Substitutions in a nanobody designed against ferrous iron transport protein A

The target was bacterial ferrous iron transport protein A.

Target sequence: MALHRFRRRSRAGSDRKCPPDKPNLTQAQIDRPVLITGIDSTDQEMIDFLFTLGCFAGETITLISILADNYIIHVKGARYSIDTDLAKAILI

Starting nanobody sequence: EVQLVESGGGVVQPGGSLRLSCAASGFTIGKVIMYWYRQAAGIERELIASINRKSGKIYVDSVKGRFTISRDNSENTMYLQMNSLRAEDTGLYYCATSPSPSNPGDKVWGQGTLVTVSS

All structures and binding outcomes described here were computed, not measured.

1. The first variant combined I33L+N52F+G56R in the binder's CDR1 and CDR2 loops (numbering is sequential along each chain). The original residues had no assignable contacts, as the starting design could not be placed reliably on the target. Predicted binding was greatly improved, and all three substitutions were kept. Leu33 and Phe52 lay against target Glu45 and Phe49, and Phe52 also reached Met46 on the same helix. Arg56 rested on target Asp83 and Leu86, forming a salt bridge with the aspartate. Nonpolar packing and charge pairing probably anchored the binder together.

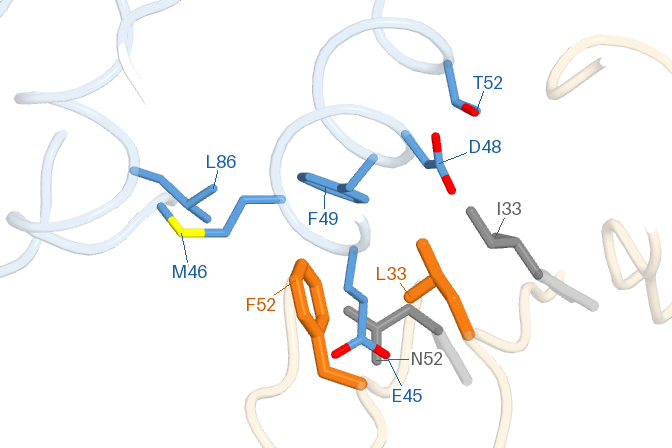
N52F and I33L near target Glu45, Met46 and Phe49, with old side chains in gray, new ones in orange and target residues in blue. Throughout, dashed lines are the polar contacts of just the one model drawn; the description keeps to bonds found in a majority of the models.

2. R53Y replaced a CDR2 arginine that packed against target Glu45 and made a backbone hydrogen bond to it. The result was a large predicted loss. Tyr53 kept the hydrogen bond but not the packing, suggesting that a flexible, positive side chain suited this acidic neighbor better than a neutral ring.

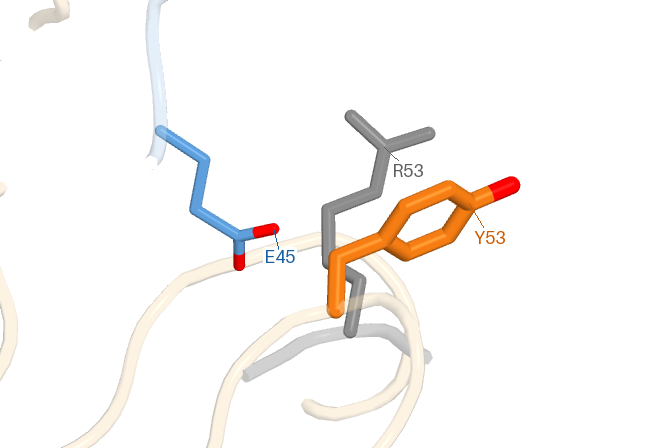
R53Y beside target Glu45.

3. F52I+R53H+R56F+Y59Q altered four CDR2 residues. Phe52 and Arg53 had contacted the target helix bearing Glu45, Arg56 had paired with target Asp83, and Tyr59 had shared a backbone-to-backbone hydrogen bond with target Ser81. This variant was far inferior by the score to the best design so far. No reliable binding mode emerged. Removing two positive charges near acidic residues may have contributed, although no substitution was isolated.

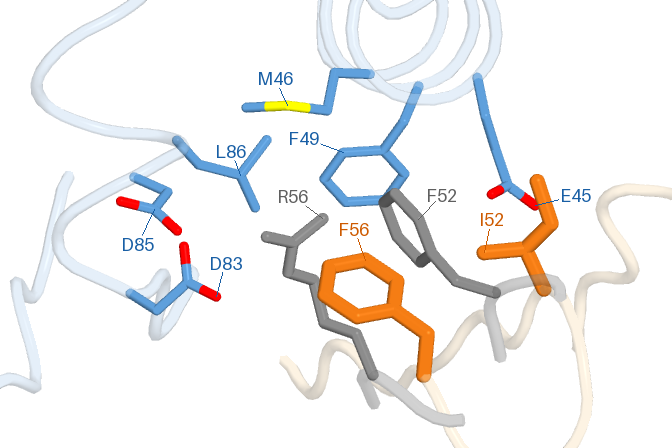
R56F and F52I overlaid on the earlier design's pose, near target Met46, Phe49, Asp83 and Leu86.

4. F52K placed a lysine where the binder's phenyl ring had met target Glu45, Met46 and Phe49. Predicted affinity was much lower, and the binder's position became uncertain. Despite the nearby glutamate, this site appeared to need nonpolar packing, and a partly buried charge would be costly there.

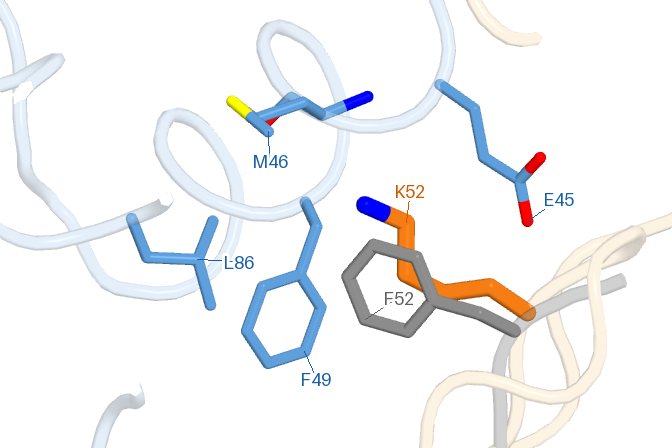
F52K with target Glu45, Met46, Phe49 and Leu86.

5. S50Y+F52W+I58S changed three CDR2 residues that all touched target Phe49, with Ile58 also reaching target Ile82 and Leu86. Predicted binding was sharply reduced. The complex could not be modelled with confidence. The two larger rings may have crowded Phe49, while serine offered less nonpolar surface than isoleucine.

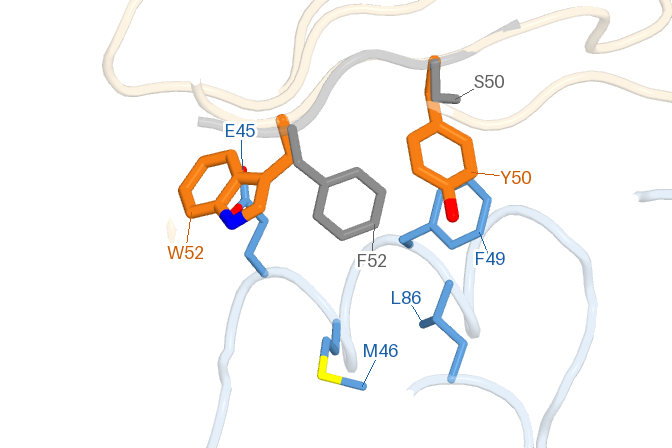
F52W and S50Y superimposed on the earlier design's pose, with target Glu45, Met46, Phe49 and Leu86.

6. I58V shortened by one carbon the binder side chain that lay against target Phe49, Ile82 and Leu86. It gave a predicted gain and was carried forward. Val58 retained only the Phe49 contact, while binder Phe52 now reached target Leu86. The smaller residue may have allowed the neighboring ring to settle more closely onto the target.

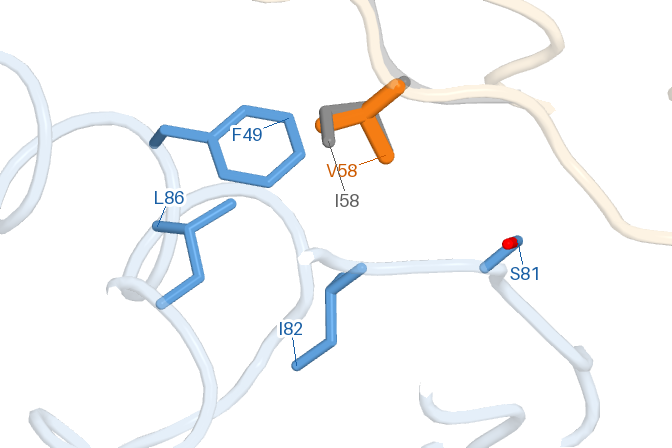
I58V among target Phe49, Ser81, Ile82 and Leu86.

7. In S50R+V58T+Y59R, the replaced residues were two that touched target Phe49 and the tyrosine bonded to the backbone of target Ser81. The variant was expected to be a much weaker binder. It had no dependable pose, possibly because a bulky charge and a new hydroxyl were poorly suited to the surroundings of the target's aromatic ring.

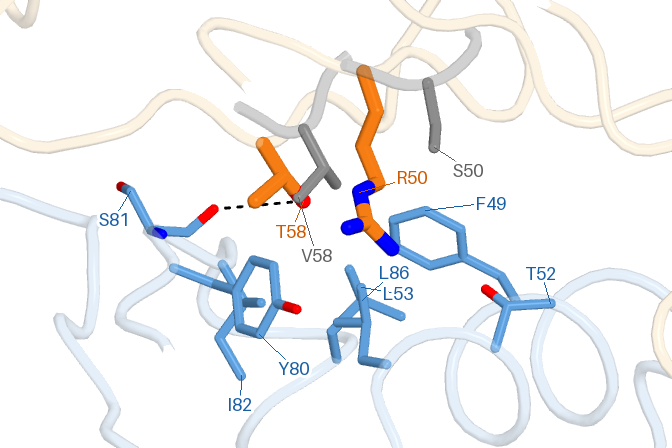
V58T and S50R near target Phe49, Leu53, Tyr80 and Ile82.

8. S50Y, this time alone, enlarged the binder serine adjoining target Phe49. A large predicted loss followed. Tyr50 still touched Phe49 and added a hydrogen bond to target Glu45, but binder Leu33 lost its own contact with Phe49. The bulky ring probably disturbed packing that was worth more than the new bond.

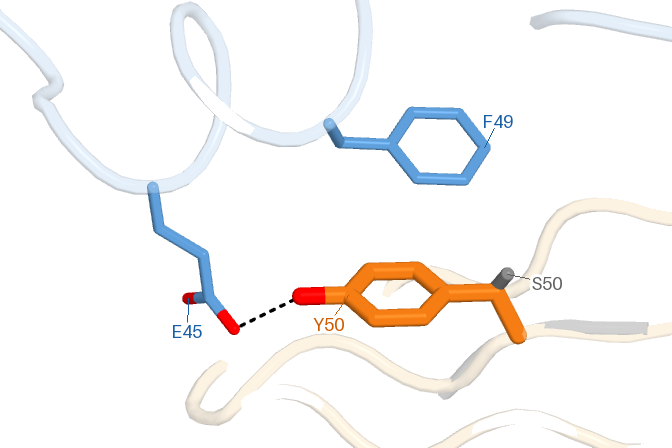
S50Y with target Glu45 and Phe49.

9. F52Y+R53K+Y59W+P101A involved the ring on the target helices, the arginine that by now formed a salt bridge with target Glu45, the backbone partner of target Ser81, and a CDR3 proline that grazed target Gln44 and Asp48. Predicted affinity was far lower. No trustworthy pose was obtained, so the cause remained unclear, but the chemical similarity of three of the exchanges did not protect the interface.

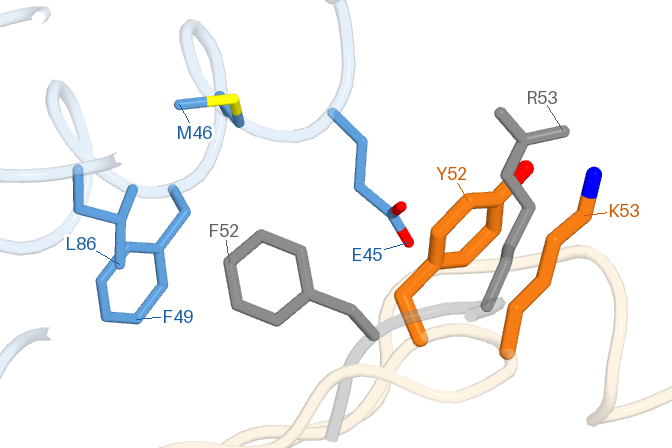
F52Y and R53K laid onto the earlier design's pose, beside target Glu45, Met46, Phe49 and Leu86.

10. R53K+R56L+P101S replaced the same peripheral proline and two binder arginines, Arg53 paired with target Glu45 and Arg56 now paired with both Asp83 and Asp85 of the target. Predicted binding was greatly reduced. Lys53 and Leu56 preserved the packing, and Ser101 stayed at the margin, but the salt bridges disappeared at both arginine sites. Their loss was the likeliest explanation.

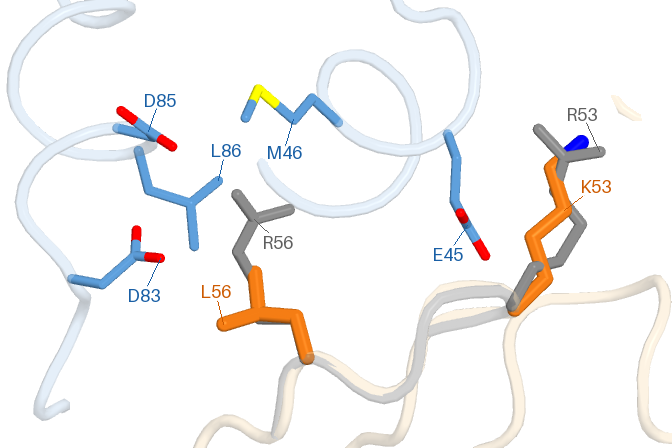
R56L and R53K with target Glu45, Asp83, Asp85 and Leu86.

11. S55G+K57I+G105L+K107F changed two residues in CDR2 and two in CDR3. None had made steady contact, although Lys107 brushed target Thr52. The variant was superior by the score and became the best design so far. Leu105 and Phe107 both packed against Thr52, whereas Gly55 and Ile57 made no lasting contact. Elsewhere, binder Tyr35, Arg56 and Asp61 gained contacts with target Phe49, Met46 and Ile72, respectively. A broader nonpolar CDR3 surface plausibly helped, though indirect effects of the CDR2 pair could not be excluded.

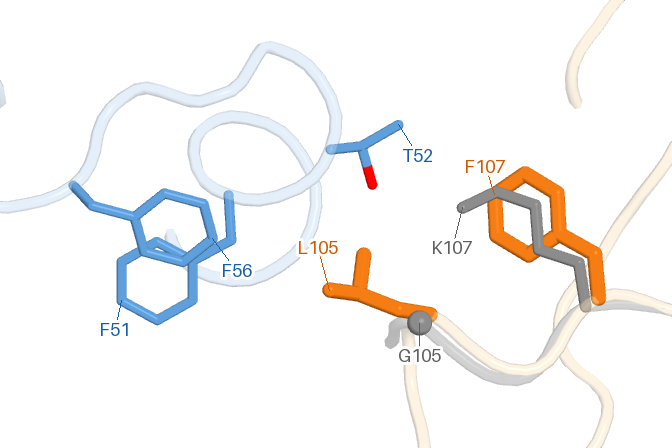
G105L and K107F near target Phe51, Thr52 and Phe56.

12. The next variant was Y35V+R56T+Y59L+L105V. Binder Tyr35 had touched target Phe49 and hydrogen-bonded to target Thr52, Arg56 had bridged the two target aspartates, Tyr59 had bonded to target Ser81, and Leu105 had rested on Thr52. The predicted loss was large, and no binding orientation could be assigned. The shorter side chains probably gave up packing, and threonine could not supply the arginine's charge.

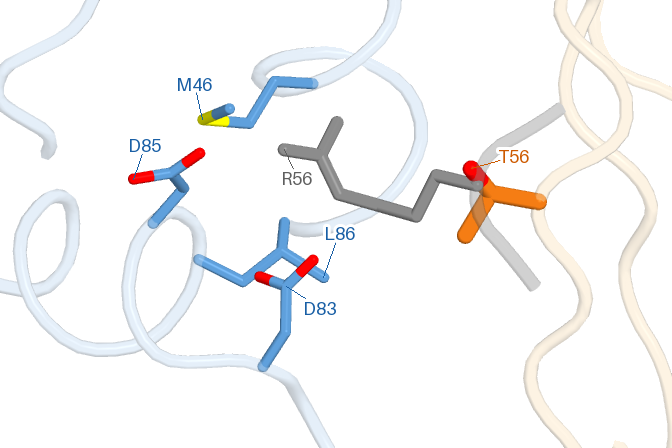
R56T with target Met46, Asp83, Asp85 and Leu86.

13. L33K+V58L+Y59L+P104I altered two binder residues on target Phe49, the partner of target Ser81, and a CDR3 proline lying against target Asp48. By the score, this variant was far inferior. Its placement was unreliable. A charge or a differently branched side chain beside Phe49 could have been responsible, as could a loosened CDR3 loop.

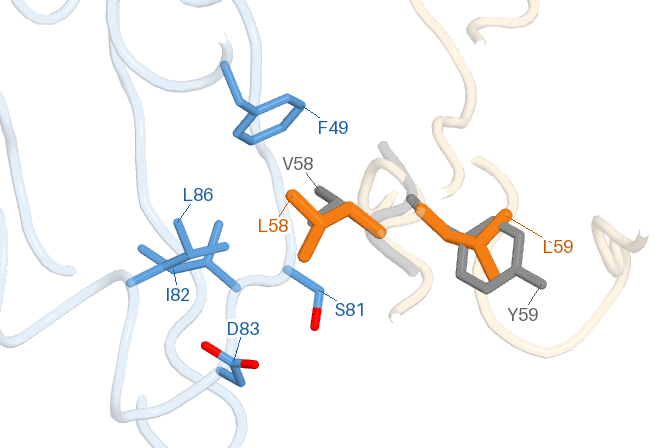
V58L and Y59L placed on the earlier design's pose, near target Phe49, Ser81 and Ile82.

14. V58T exchanged a methyl group for a hydroxyl on the binder valine touching target Phe49. Predicted affinity was lower. Thr58 maintained that contact, but binder Tyr35 no longer packed against Phe49. Because valine and threonine have nearly the same shape, the result pointed to a preference for a nonpolar residue.

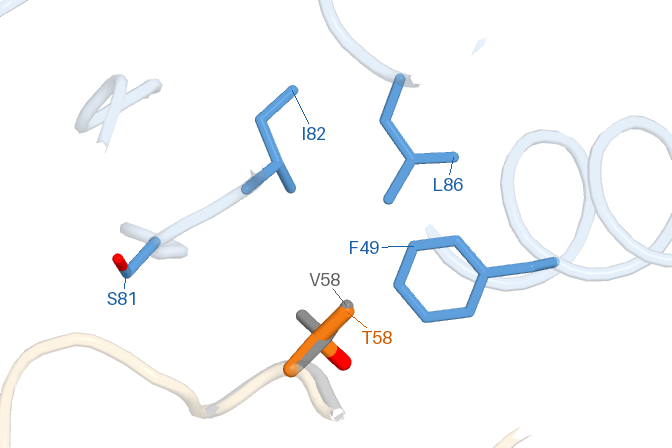
V58T beside target Phe49, Ser81, Ile82 and Leu86.

15. L33T+Y35W+Y59T+L105P replaced both CDR1 residues on target Phe49, the backbone partner of target Ser81, and the leucine on target Thr52. Predicted binding was essentially unchanged, and the variant was not adopted. Thr33 hydrogen-bonded to target Glu45, Trp35 and Pro105 preserved their predecessors' packing, and Thr59 kept the backbone bond. Binder Val58 reached target Ile82, and binder Asn103 engaged target Asp48 and Phe51. These gains may have offset the lost packing at binder positions 33 and 104, the lost hydrogen bond at 35, and the separation of binder Arg56 from target Met46.

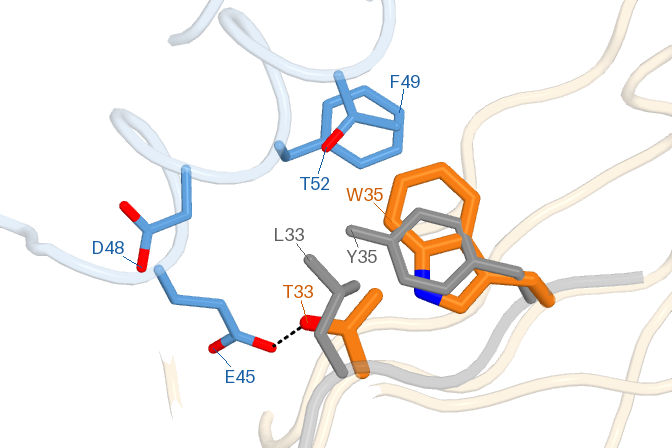
Y35W and L33T with target Glu45, Asp48, Phe49 and Thr52.

16. R56H changed only the binder arginine that lay across target Met46, Asp83 and Leu86 and formed salt bridges with Asp83 and Asp85. This variant was expected to bind far more weakly. His56 made just a hydrogen bond to Asp83, and binder Arg53 also lost its packing and salt bridge with target Glu45. Histidine, shorter and mostly neutral, apparently lacked both the reach and the charge for this site.

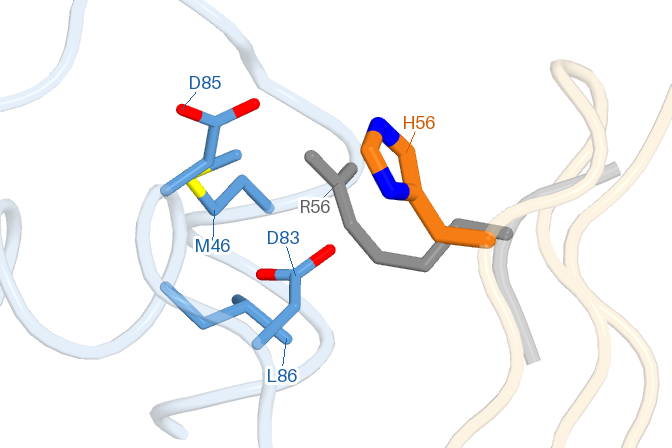
R56H near target Met46, Asp83, Asp85 and Leu86.

The best design overall was variant 11, which carried I33L+N52F+S55G+G56R+K57I+I58V+G105L+K107F. Its interface was modelled confidently, and its predicted binding was greatly improved over the start.

Final sequence: EVQLVESGGGVVQPGGSLRLSCAASGFTIGKVLMYWYRQAAGIERELIASIFRKGRIVYVDSVKGRFTISRDNSENTMYLQMNSLRAEDTGLYYCATSPSPSNPLDFVWGQGTLVTVSS

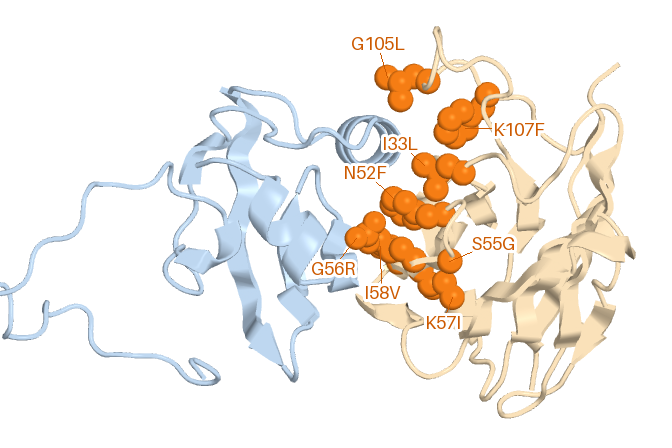
The final complex, with the target in pale blue, the binder in pale orange and side chains that differ from the start as orange spheres.

Taken together, the predictions favored a closely fitted, largely nonpolar surface around target Phe49. On the binder, this meant phenylalanine at 52, valine in preference to isoleucine or threonine at 58, and a small serine at 50, supported by Leu33, Tyr35 and framework Leu47. They also favored arginines at binder positions 53 and 56, the first facing target Glu45 and the second target Asp83 and Asp85. Nonpolar CDR3 residues at 105 and 107, lying against target Thr52, accompanied a further predicted gain.

Along the target strand from Arg79 to Ser81, binder Tyr59 and Asp61 supplied backbone hydrogen bonds, with Val60 and Lys64 adding contacts. Binder positions 33, 35, 59 and 105 tolerated change in one combination. The predictions argued against added bulk at 50, a charge at 52, polarity at 58, and every tested replacement of the arginines at 53 and 56.